# Nanobody designs against a Roseobacteraceae monooxygenase

## The starting complex

The starting design was a 124-residue nanobody (VHH) directed at an antibiotic biosynthesis monooxygenase from Roseobacteraceae. The target sequence may represent one domain of that protein.

Target: MHAVTVTFRARPNDATRFLAAIQRNAALSLLREPGCKRFDVCVAPDDPATVFLYELYVDEDAFELHKTTAHFKAFDAETRDWVTEKTVSRFTLTPQAEDVA

Starting design: QVQLVESGGSLVQPGGSLRLSCAASGRTNSIGTTGWFRQAPGKEREFVAAIDWYDDYTNYADSAKGRFTLSRDNTKNTVYLQMNSLKPDDTAVYYCAASSNSVISRDPGKYAYWGQGTQVTVSS

Folding the sequences together gives this model.
């Protein structure tokens, strides 16, 4: 599977509405995209303006398709001016080890 | 290693336009982000705009929004800053900077490579 991490920093005065927008985009991604398998939203414990995302897609093409969806484009347009930093990293998820007795 | 060369700085009248270029050479396949910064005499270097090379995501300083536009020519490893409606306050040395990560940041410390700068002067 294809894993993507995103760290955002928003303007402090926009932190609450930014988190709400991310949560909506995460929910719609899981609901509407068969290729989106996981979308975790994490907030830094001491900084509500810093949000970390862990996203899993069936493959890289599914992630590219995610960026073309109406819900992603709406999120991007709504939040663009609130964001002061964005970092994206891409990984291949390795197989999980099997449980042993 | 990456080399960055800015060009296009000039003297223009208020209300004029300029297009700056940042041409990258060397290990250009390792570039993730290009940013533009500027420094006026006696002032700190300030963020202008940045573009991610993977998906063309852009971020602009408030002073640049609506007047400046970033674009990229992937075939030439070049990023352009189109500057319209120029004001005397835009007078500065403009620097391009690059990071190997997909990091859009207003912090100059996030960029590993820097050009030598191009002078933009806006005066009547």
């Amino acid at each position: 599977m294809h894993a993507v991490t995103v760290t955002f920093r928003a303007r402090p005065n926009d932190a609450t509405r930014f988190l709400a927008a991310i949560q909506r985009n995460a929910a719609l991604s899981l609901l509407r995209e068969p290729g989106c398998k996981r979308f975790d939203v994490c907030v830094a414990p001491d900084d509500p303006a810093t949000v970390f995302l862990y996203e899993l897609y069936v493959d890289e093409d599914a992630f590219e398709l995610h960026k073309t969806t109406a819900h992603f484009k709406a999120f991007d347009a709504e939040t663009r001016d609130w964001v002061t930093e964005k970092t994206v990293s891409r990984f291949t998820l390795t197989p999980q080890a099997e449980d042993v007795a | 290693q990456v080399q960055l060369v800015e060009s296009g700085g000039s003297l223009v009248q208020p209300g004029g336009s300029l297009r700056l270029s940042c041409a990258a050479s060397g290990r250009t396949n390792s570039i993730g982000t290009t940013g533009w910064f500027r420094q006026a005499p006696g002032k700190e270097r300030e963020f202008v705009a940045a573009i991610d090379w993977y998906d063309d995501y852009t971020n602009y300083a408030d002073s640049a929004k609506g007047r400046f536009t970033l674009s990229r020519d992937n075939t030439k490893n070049t990023v352009y800053l189109q500057m319209n409606s120029l004001k005397p306050d835009d007078t500065a040395v403009y620097y391009c900077a690059a990071s190997s990560n997909s990091v859009i940041s207003r912090d100059p410390g996030k960029y590993a490579y820097w050009g030598q700068g191009t002078q933009v002067t806006v005066s009547s």

All structures and binding changes here were computed rather than measured, with each variant judged by how a structure prediction model rated its interface. Residues are numbered sequentially along each chain, without an antibody numbering scheme.

The nanobody's CDR3 loop lay along a target strand running from Thr84 to Val88. Binder Ser102 and Ile104 formed backbone hydrogen bonds with target Val88 and Lys86, respectively, and Val103 between them rested on Thr87. Target Glu85 received a hydrogen bond from Ser105 and a salt bridge from Lys110. Binder Arg106 lay against Thr84, close to the similarly charged target Arg11.

In CDR2, Tyr54 touched target Glu64 and Arg90, and Tyr57 lay across Arg80 and Lys86. Binder Thr58 and Asn59 hydrogen-bonded to Arg80 and the Val83 backbone, respectively. The framework supplied salt bridges from Asp62 to target Arg11 and from Lys65 to target Asp81. Each new design was made from, and compared with, the best one so far, called the working design.

## CDR3 on the strand and the CDR2 flank

Swapping binder Ile104 to Met made the modelled interaction much weaker. Isoleucine had paired its backbone with target Lys86, whereas the methionine design could not be placed on the target with confidence. Methionine is longer and lacks the branch next to the backbone that favors an extended strand, so it may have supported this pairing poorly.

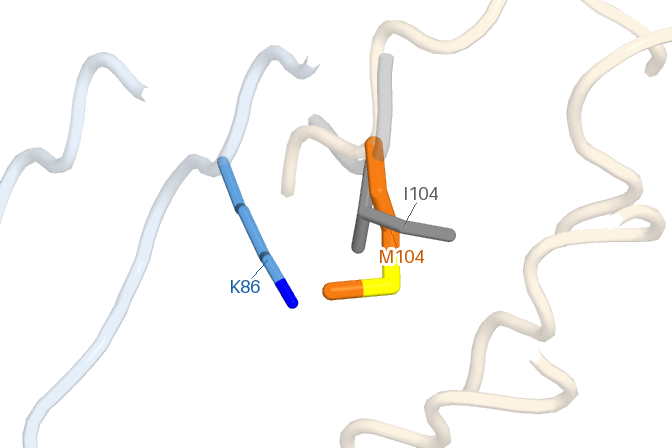
Binder Ile104 to Met is shown beside target Lys86, with the old side chain in gray, the new one in orange and the target in blue. The close-ups each come from a single predicted structure, whose polar contacts are dashed; only those that persist from model to model count as bonds in the text.

With Ile104 to Tyr, the modelled interface deteriorated sharply. Again a defined backbone bond to target Lys86 gave way to an uncertain placement. The shared result with methionine suggested that the position had little room for a long or bulky side chain, and Ile104 was retained.

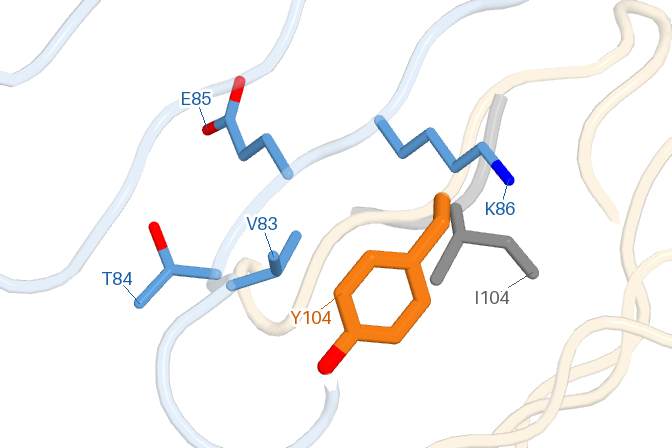
Binder Ile104 to Tyr is shown with target Val83, Thr84, Glu85 and Lys86.

In CDR2, Tyr54 to His left the score essentially unchanged. Tyrosine had hydrogen-bonded to target Glu64 and leaned on both Glu64 and Arg90, while the smaller histidine made no consistent contact. Those contacts therefore appeared dispensable, but with nothing gained the swap was not kept.

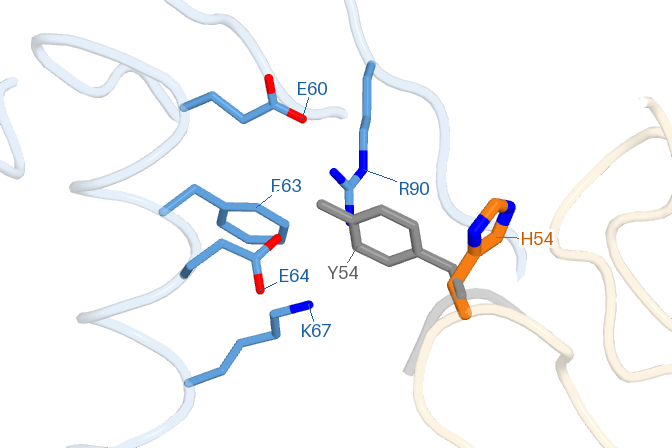
Binder Tyr54 to His is shown among target Glu60, Phe63, Glu64, Lys67 and Arg90.

A design combining Ser102 to Thr, Val103 to Ile and Arg106 to Tyr was inferior by the score. The original CDR3 residues had touched target Val88, Thr87 and Thr84, respectively, and no reliable binding arrangement emerged for their replacements. The first two swaps added bulk along the paired strand and the third removed a charge, but their effects could not be separated.

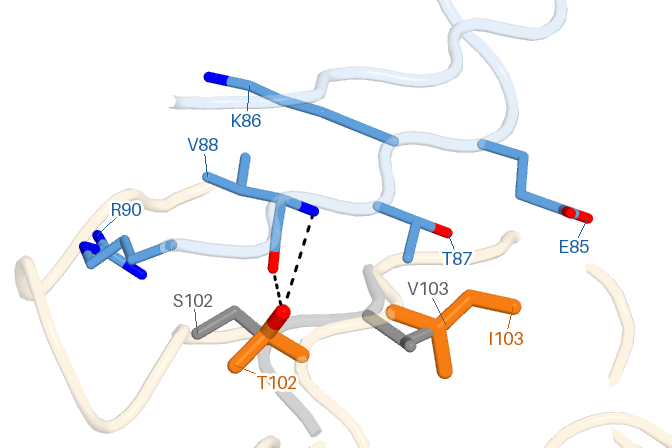
Binder Ser102 to Thr and Val103 to Ile are shown along target Glu85 to Val88, together with Arg90.

Tyr54 to Ile weakened the modelled interaction. Isoleucine could not reproduce tyrosine's hydrogen bond to target Glu64, and the nanobody's position became uncertain. Histidine had given up that bond without penalty, however, so the contacts did not explain the result. The CDR2 loop may have accommodated a flat ring more easily than a branched aliphatic group.

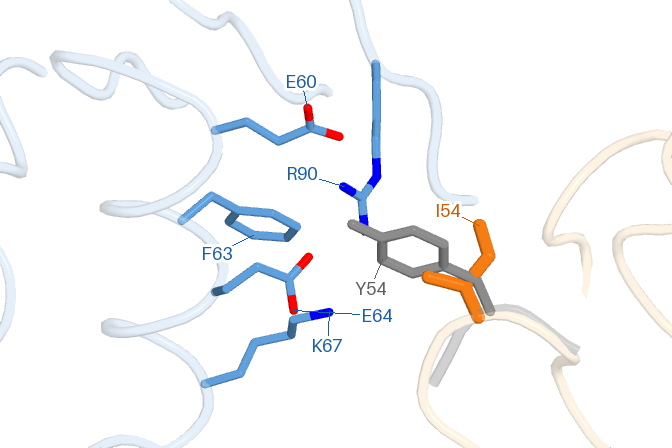
Binder Tyr54 to Ile is shown near target Glu60, Phe63, Glu64, Lys67 and Arg90.

When Ser102 to Asp, Ile104 to Tyr and Lys110 to His were made together, the modelled interface deteriorated greatly. No dependable complex replaced the one held by backbone bonds to target Val88 and Lys86 and the salt bridge to Glu85. Tyr104 had been very unfavorable alone and could have accounted for the loss, so little was learned about the other two swaps. The starting sequence remained the working design.

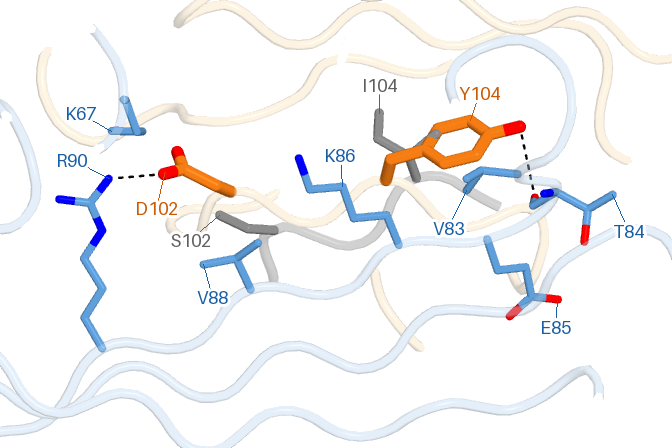
Binder Ser102 to Asp and Ile104 to Tyr are shown with target Lys67, Val83 to Lys86, Val88 and Arg90.

## The middle of the CDR3 strand

Changing Ile104 to Val made the modelled interaction much stronger, and this became the working design. The backbone bond to target Lys86 persisted. Neighboring Val103 gained packing against Glu85, while Tyr54 lost its packing against Glu64.

Valine keeps isoleucine's strand-favoring branch but is one carbon smaller. Taken with the methionine and tyrosine results, this suggested that a compact side chain let CDR3 settle better against the strand, although the contact changes were modest for so large a gain.

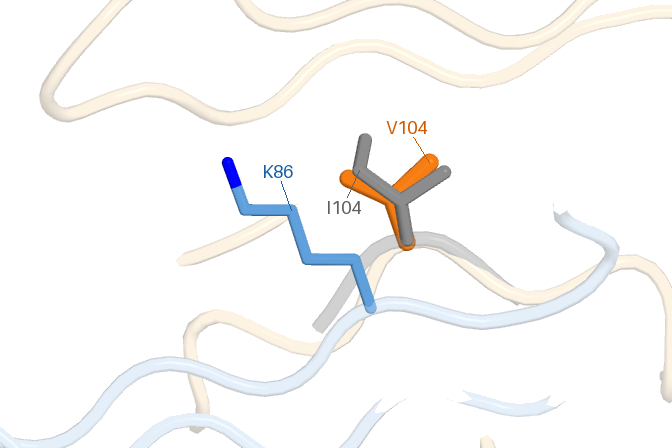
Binder Ile104 to Val is shown opposite target Lys86.

The adjacent swap, Val103 to Gln, was far inferior by the score. Valine had sat against target Glu85 and Thr87, and with glutamine the model found no convincing placement. A longer, flexible, polar side chain probably matched that small packing surface poorly, so Val103 stayed.

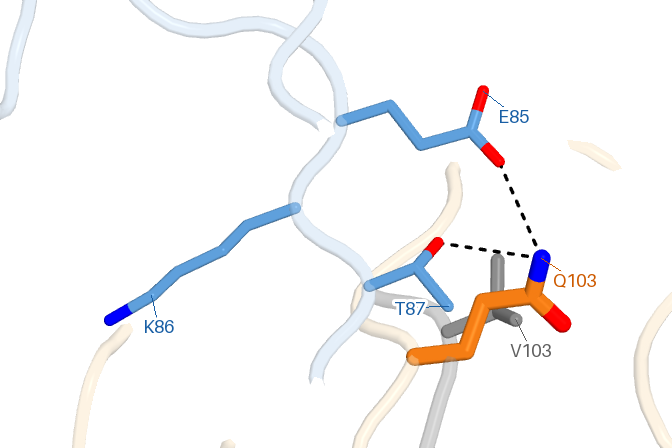
Binder Val103 to Gln is shown with target Glu85, Lys86 and Thr87.

## Polar positions around the strand

Asp55 to Thr, Ser102 to Thr and Ser105 to Asp together produced a much weaker modelled interaction. The nanobody adopted a different pose, in which Thr102 bonded to the backbone of target Lys86 instead of Val88. Binder Asp55 had only grazed Lys67, whereas Thr55 lay against Phe72.

Binder Asp105 had no stable partner, where serine had hydrogen-bonded to target Glu85. Repulsion between the two acids was a plausible cause of the shift, but that swap was not tested alone.

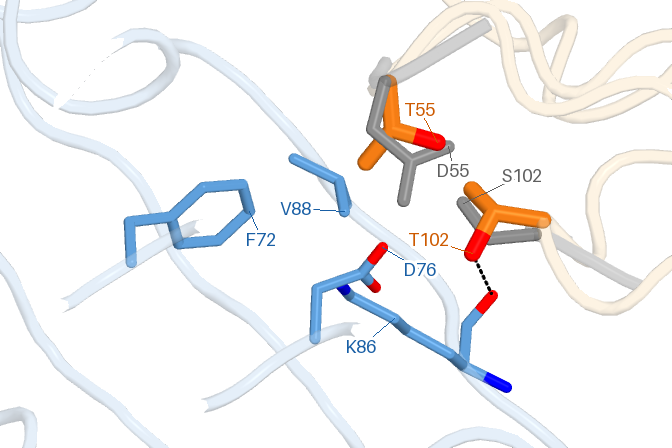
Binder Ser102 to Thr and Asp55 to Thr are shown with target Phe72, Asp76, Lys86 and Val88, with the old binder laid onto the new pose.

The modelled interface deteriorated in a design carrying Tyr54 to Arg, Ser102 to Lys and Lys110 to Arg. Tyr54 had by then been only brushing target Arg90. Arg54 formed a salt bridge with Glu60 but also pressed against Arg90, a like charge. Binder Asp55 gained salt bridges to Lys67 and Arg90 while approaching the acidic Glu64, and Arg110 kept the bridge to Glu85.

Lys102 lost serine's backbone bond to target Val88 and made only glancing contact with the strand. This loss, along with the added positive charge near Arg90, may have outweighed the new salt bridges.

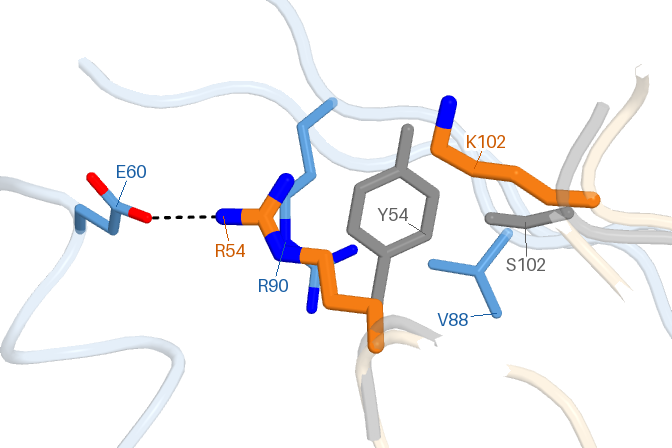
Binder Tyr54 to Arg and Ser102 to Lys are shown with target Glu60, Val88 and Arg90.

Combining Tyr57 to Val, Ser102 to Glu and Arg106 to Leu gave a design that was far inferior by the score and had no trustworthy pose. Previously, Tyr57 had covered target Arg80 and Lys86, Ser102 had paired with Val88, and Arg106 had made packing and backbone contacts with Thr84. Valine offers much less surface than an aromatic ring to long basic side chains, but this design alone could not identify the damaging swap.

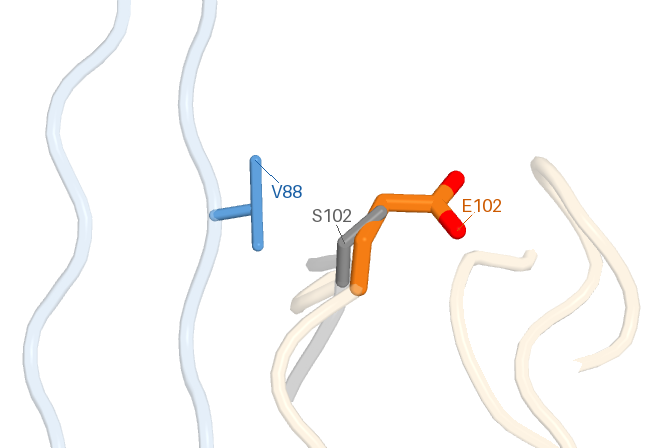
Binder Ser102 to Glu is shown beside target Val88, with the variant laid onto the earlier design's pose.

On its own, Lys110 to Arg made no appreciable difference to the modelled interaction. Arginine preserved the salt bridge to target Glu85, added packing against it and was no longer close to target Arg9. Binder Tyr54 also picked up a hydrogen bond to Glu60. Either positive residue seemed adequate, which placed the earlier loss in the Arg110 combination more probably with Arg54 or Lys102. Lys110 was retained.

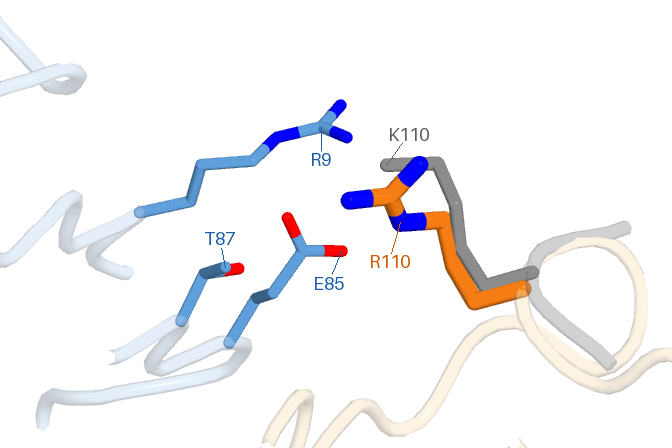
Binder Lys110 to Arg is shown with target Arg9, Glu85 and Thr87.

Ser102 to Glu, made alone, improved the modelled interface and was carried into the working design. Glutamate maintained the backbone bond and packing with target Val88 and added a salt bridge to Arg90. Its length and negative charge apparently let it reach that arginine without disturbing the strand pairing. The poor result of the earlier Glu102 combination thus pointed toward Val57, Leu106 or their interplay with it.

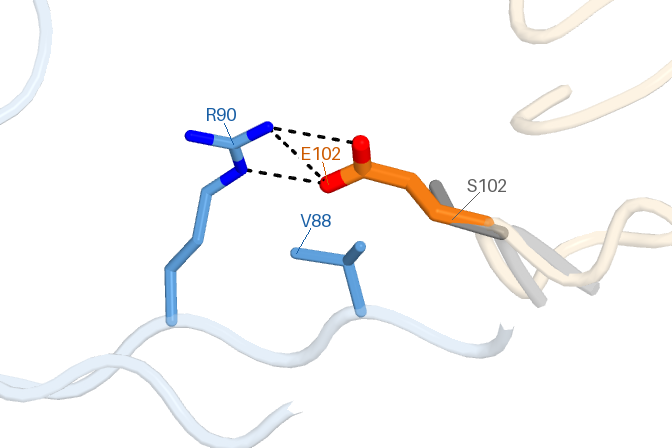
Binder Ser102 to Glu is shown with target Val88 and Arg90.

## Contacts with the strand, helix and nearby loop

After Val103 to Arg, the modelled interaction became far weaker. Valine's packing on target Glu85 and Thr87 was replaced by an unresolved placement, even though arginine could in principle have paired with Glu85. As with glutamine, the position appeared to need a short, branched, nonpolar group more than a charged or polar partner.

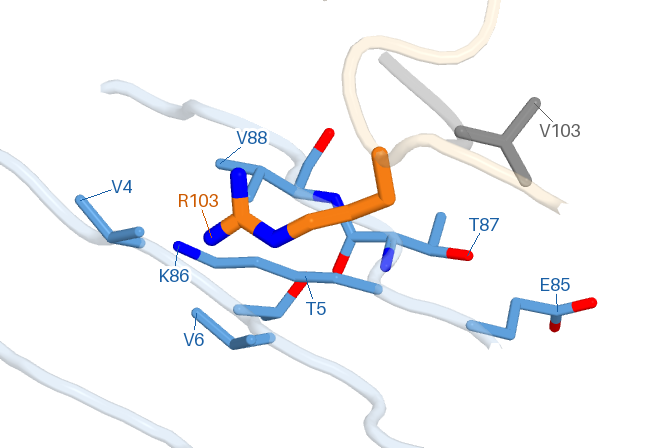
Binder Val103 to Arg is shown with target Val4 to Val6 and Glu85 to Val88, with the variant laid onto the earlier design's pose.

The CDR2 swap Thr58 to Tyr scored about level with the working design. The backbone hydrogen bond to Arg80, on a target helix, survived, and the ring added packing against that residue. Binder Asp55 gained contact with Lys67 and a salt bridge to Arg90 but came near the like charge of Glu64. The additional contacts brought no net benefit, consistent with a position that acted mainly through its backbone, and Thr58 was kept.

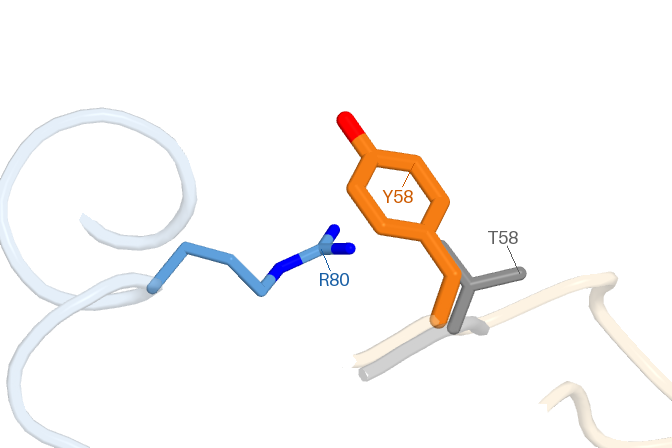
Binder Thr58 to Tyr is shown against target Arg80.

A design with Trp53 to Leu, Asn101 to Glu and Arg106 to Tyr was superior by the score and became the working design. Binder position 53 had no lasting target contact before or after, and Glu101 only skimmed Thr87, where asparagine had made no regular contact. Tyr54 lost its packing on target Arg90.

Tyr106 preserved the backbone bond and packing with target Thr84 and replaced a like-charge encounter with Arg11 by a hydrogen bond. This was the clearest chemical explanation, but the swap was never isolated and had also appeared in an inferior combination, so the gain could be assigned only to the group.

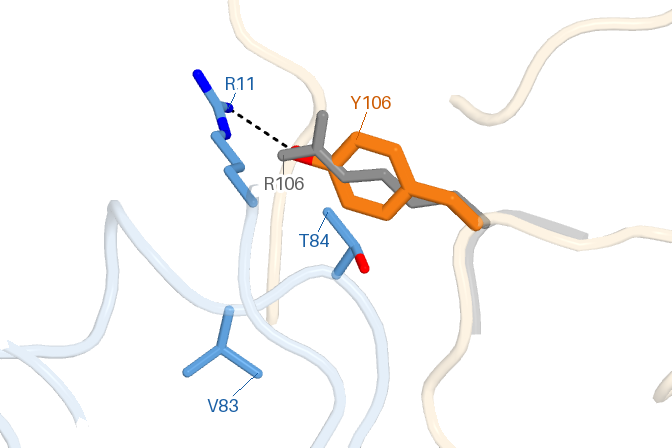
Binder Arg106 to Tyr is shown with target Arg11, Val83 and Thr84.

## The resulting complex

That last design was the best overall. It carried Trp53 to Leu, Asn101 to Glu, Ser102 to Glu, Ile104 to Val and Arg106 to Tyr. Its interface was predicted with confidence, and its modelled interaction was much stronger than that of the starting design.

Final design: QVQLVESGGSLVQPGGSLRLSCAASGRTNSIGTTGWFRQAPGKEREFVAAIDLYDDYTNYADSAKGRFTLSRDNTKNTVYLQMNSLKPDDTAVYYCAASSEEVVSYDPGKYAYWGQGTQVTVSS

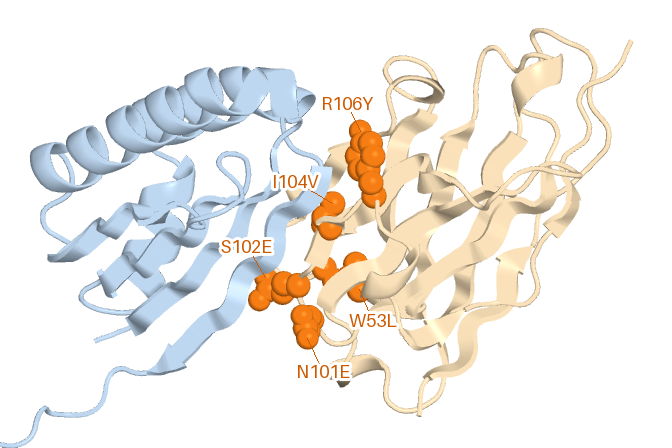
The whole final complex is shown with the target in pale blue, the binder in pale orange and the side chains that differ from the start as orange spheres.

## What the target wants from a binder

The predictions favored a CDR3 paired along the target strand, with binder positions 102, 104 and 106 making backbone bonds to Val88, Lys86 and Thr84. Compact, branched valines suited positions 103 and 104. Around them, the favored arrangement had glutamate at 102 reaching target Arg90, and serine at 105 with lysine or arginine at 110 engaging Glu85. Tyrosine at 106 appeared to suit target Arg11, though the evidence came from a combined swap.

Outside CDR3, the best model retained Tyr57 across target Arg80 and Lys86, hydrogen bonds from positions 58 and 59 to Arg80 and Val83, and the framework salt bridges from Asp62 and Lys65. Most of these were not tested individually. Position 58 tolerated tyrosine, and position 54 tolerated histidine but not isoleucine.

The predictions most clearly disfavored long or bulky side chains at 103 and 104. Combined swaps also argued, less firmly, against positive charge near target Arg90, an acid facing Glu85 and removal of the ring at 57. Extra contacts alone did not reliably improve the modelled interface, and every design that improved on its predecessor kept the strand pairing.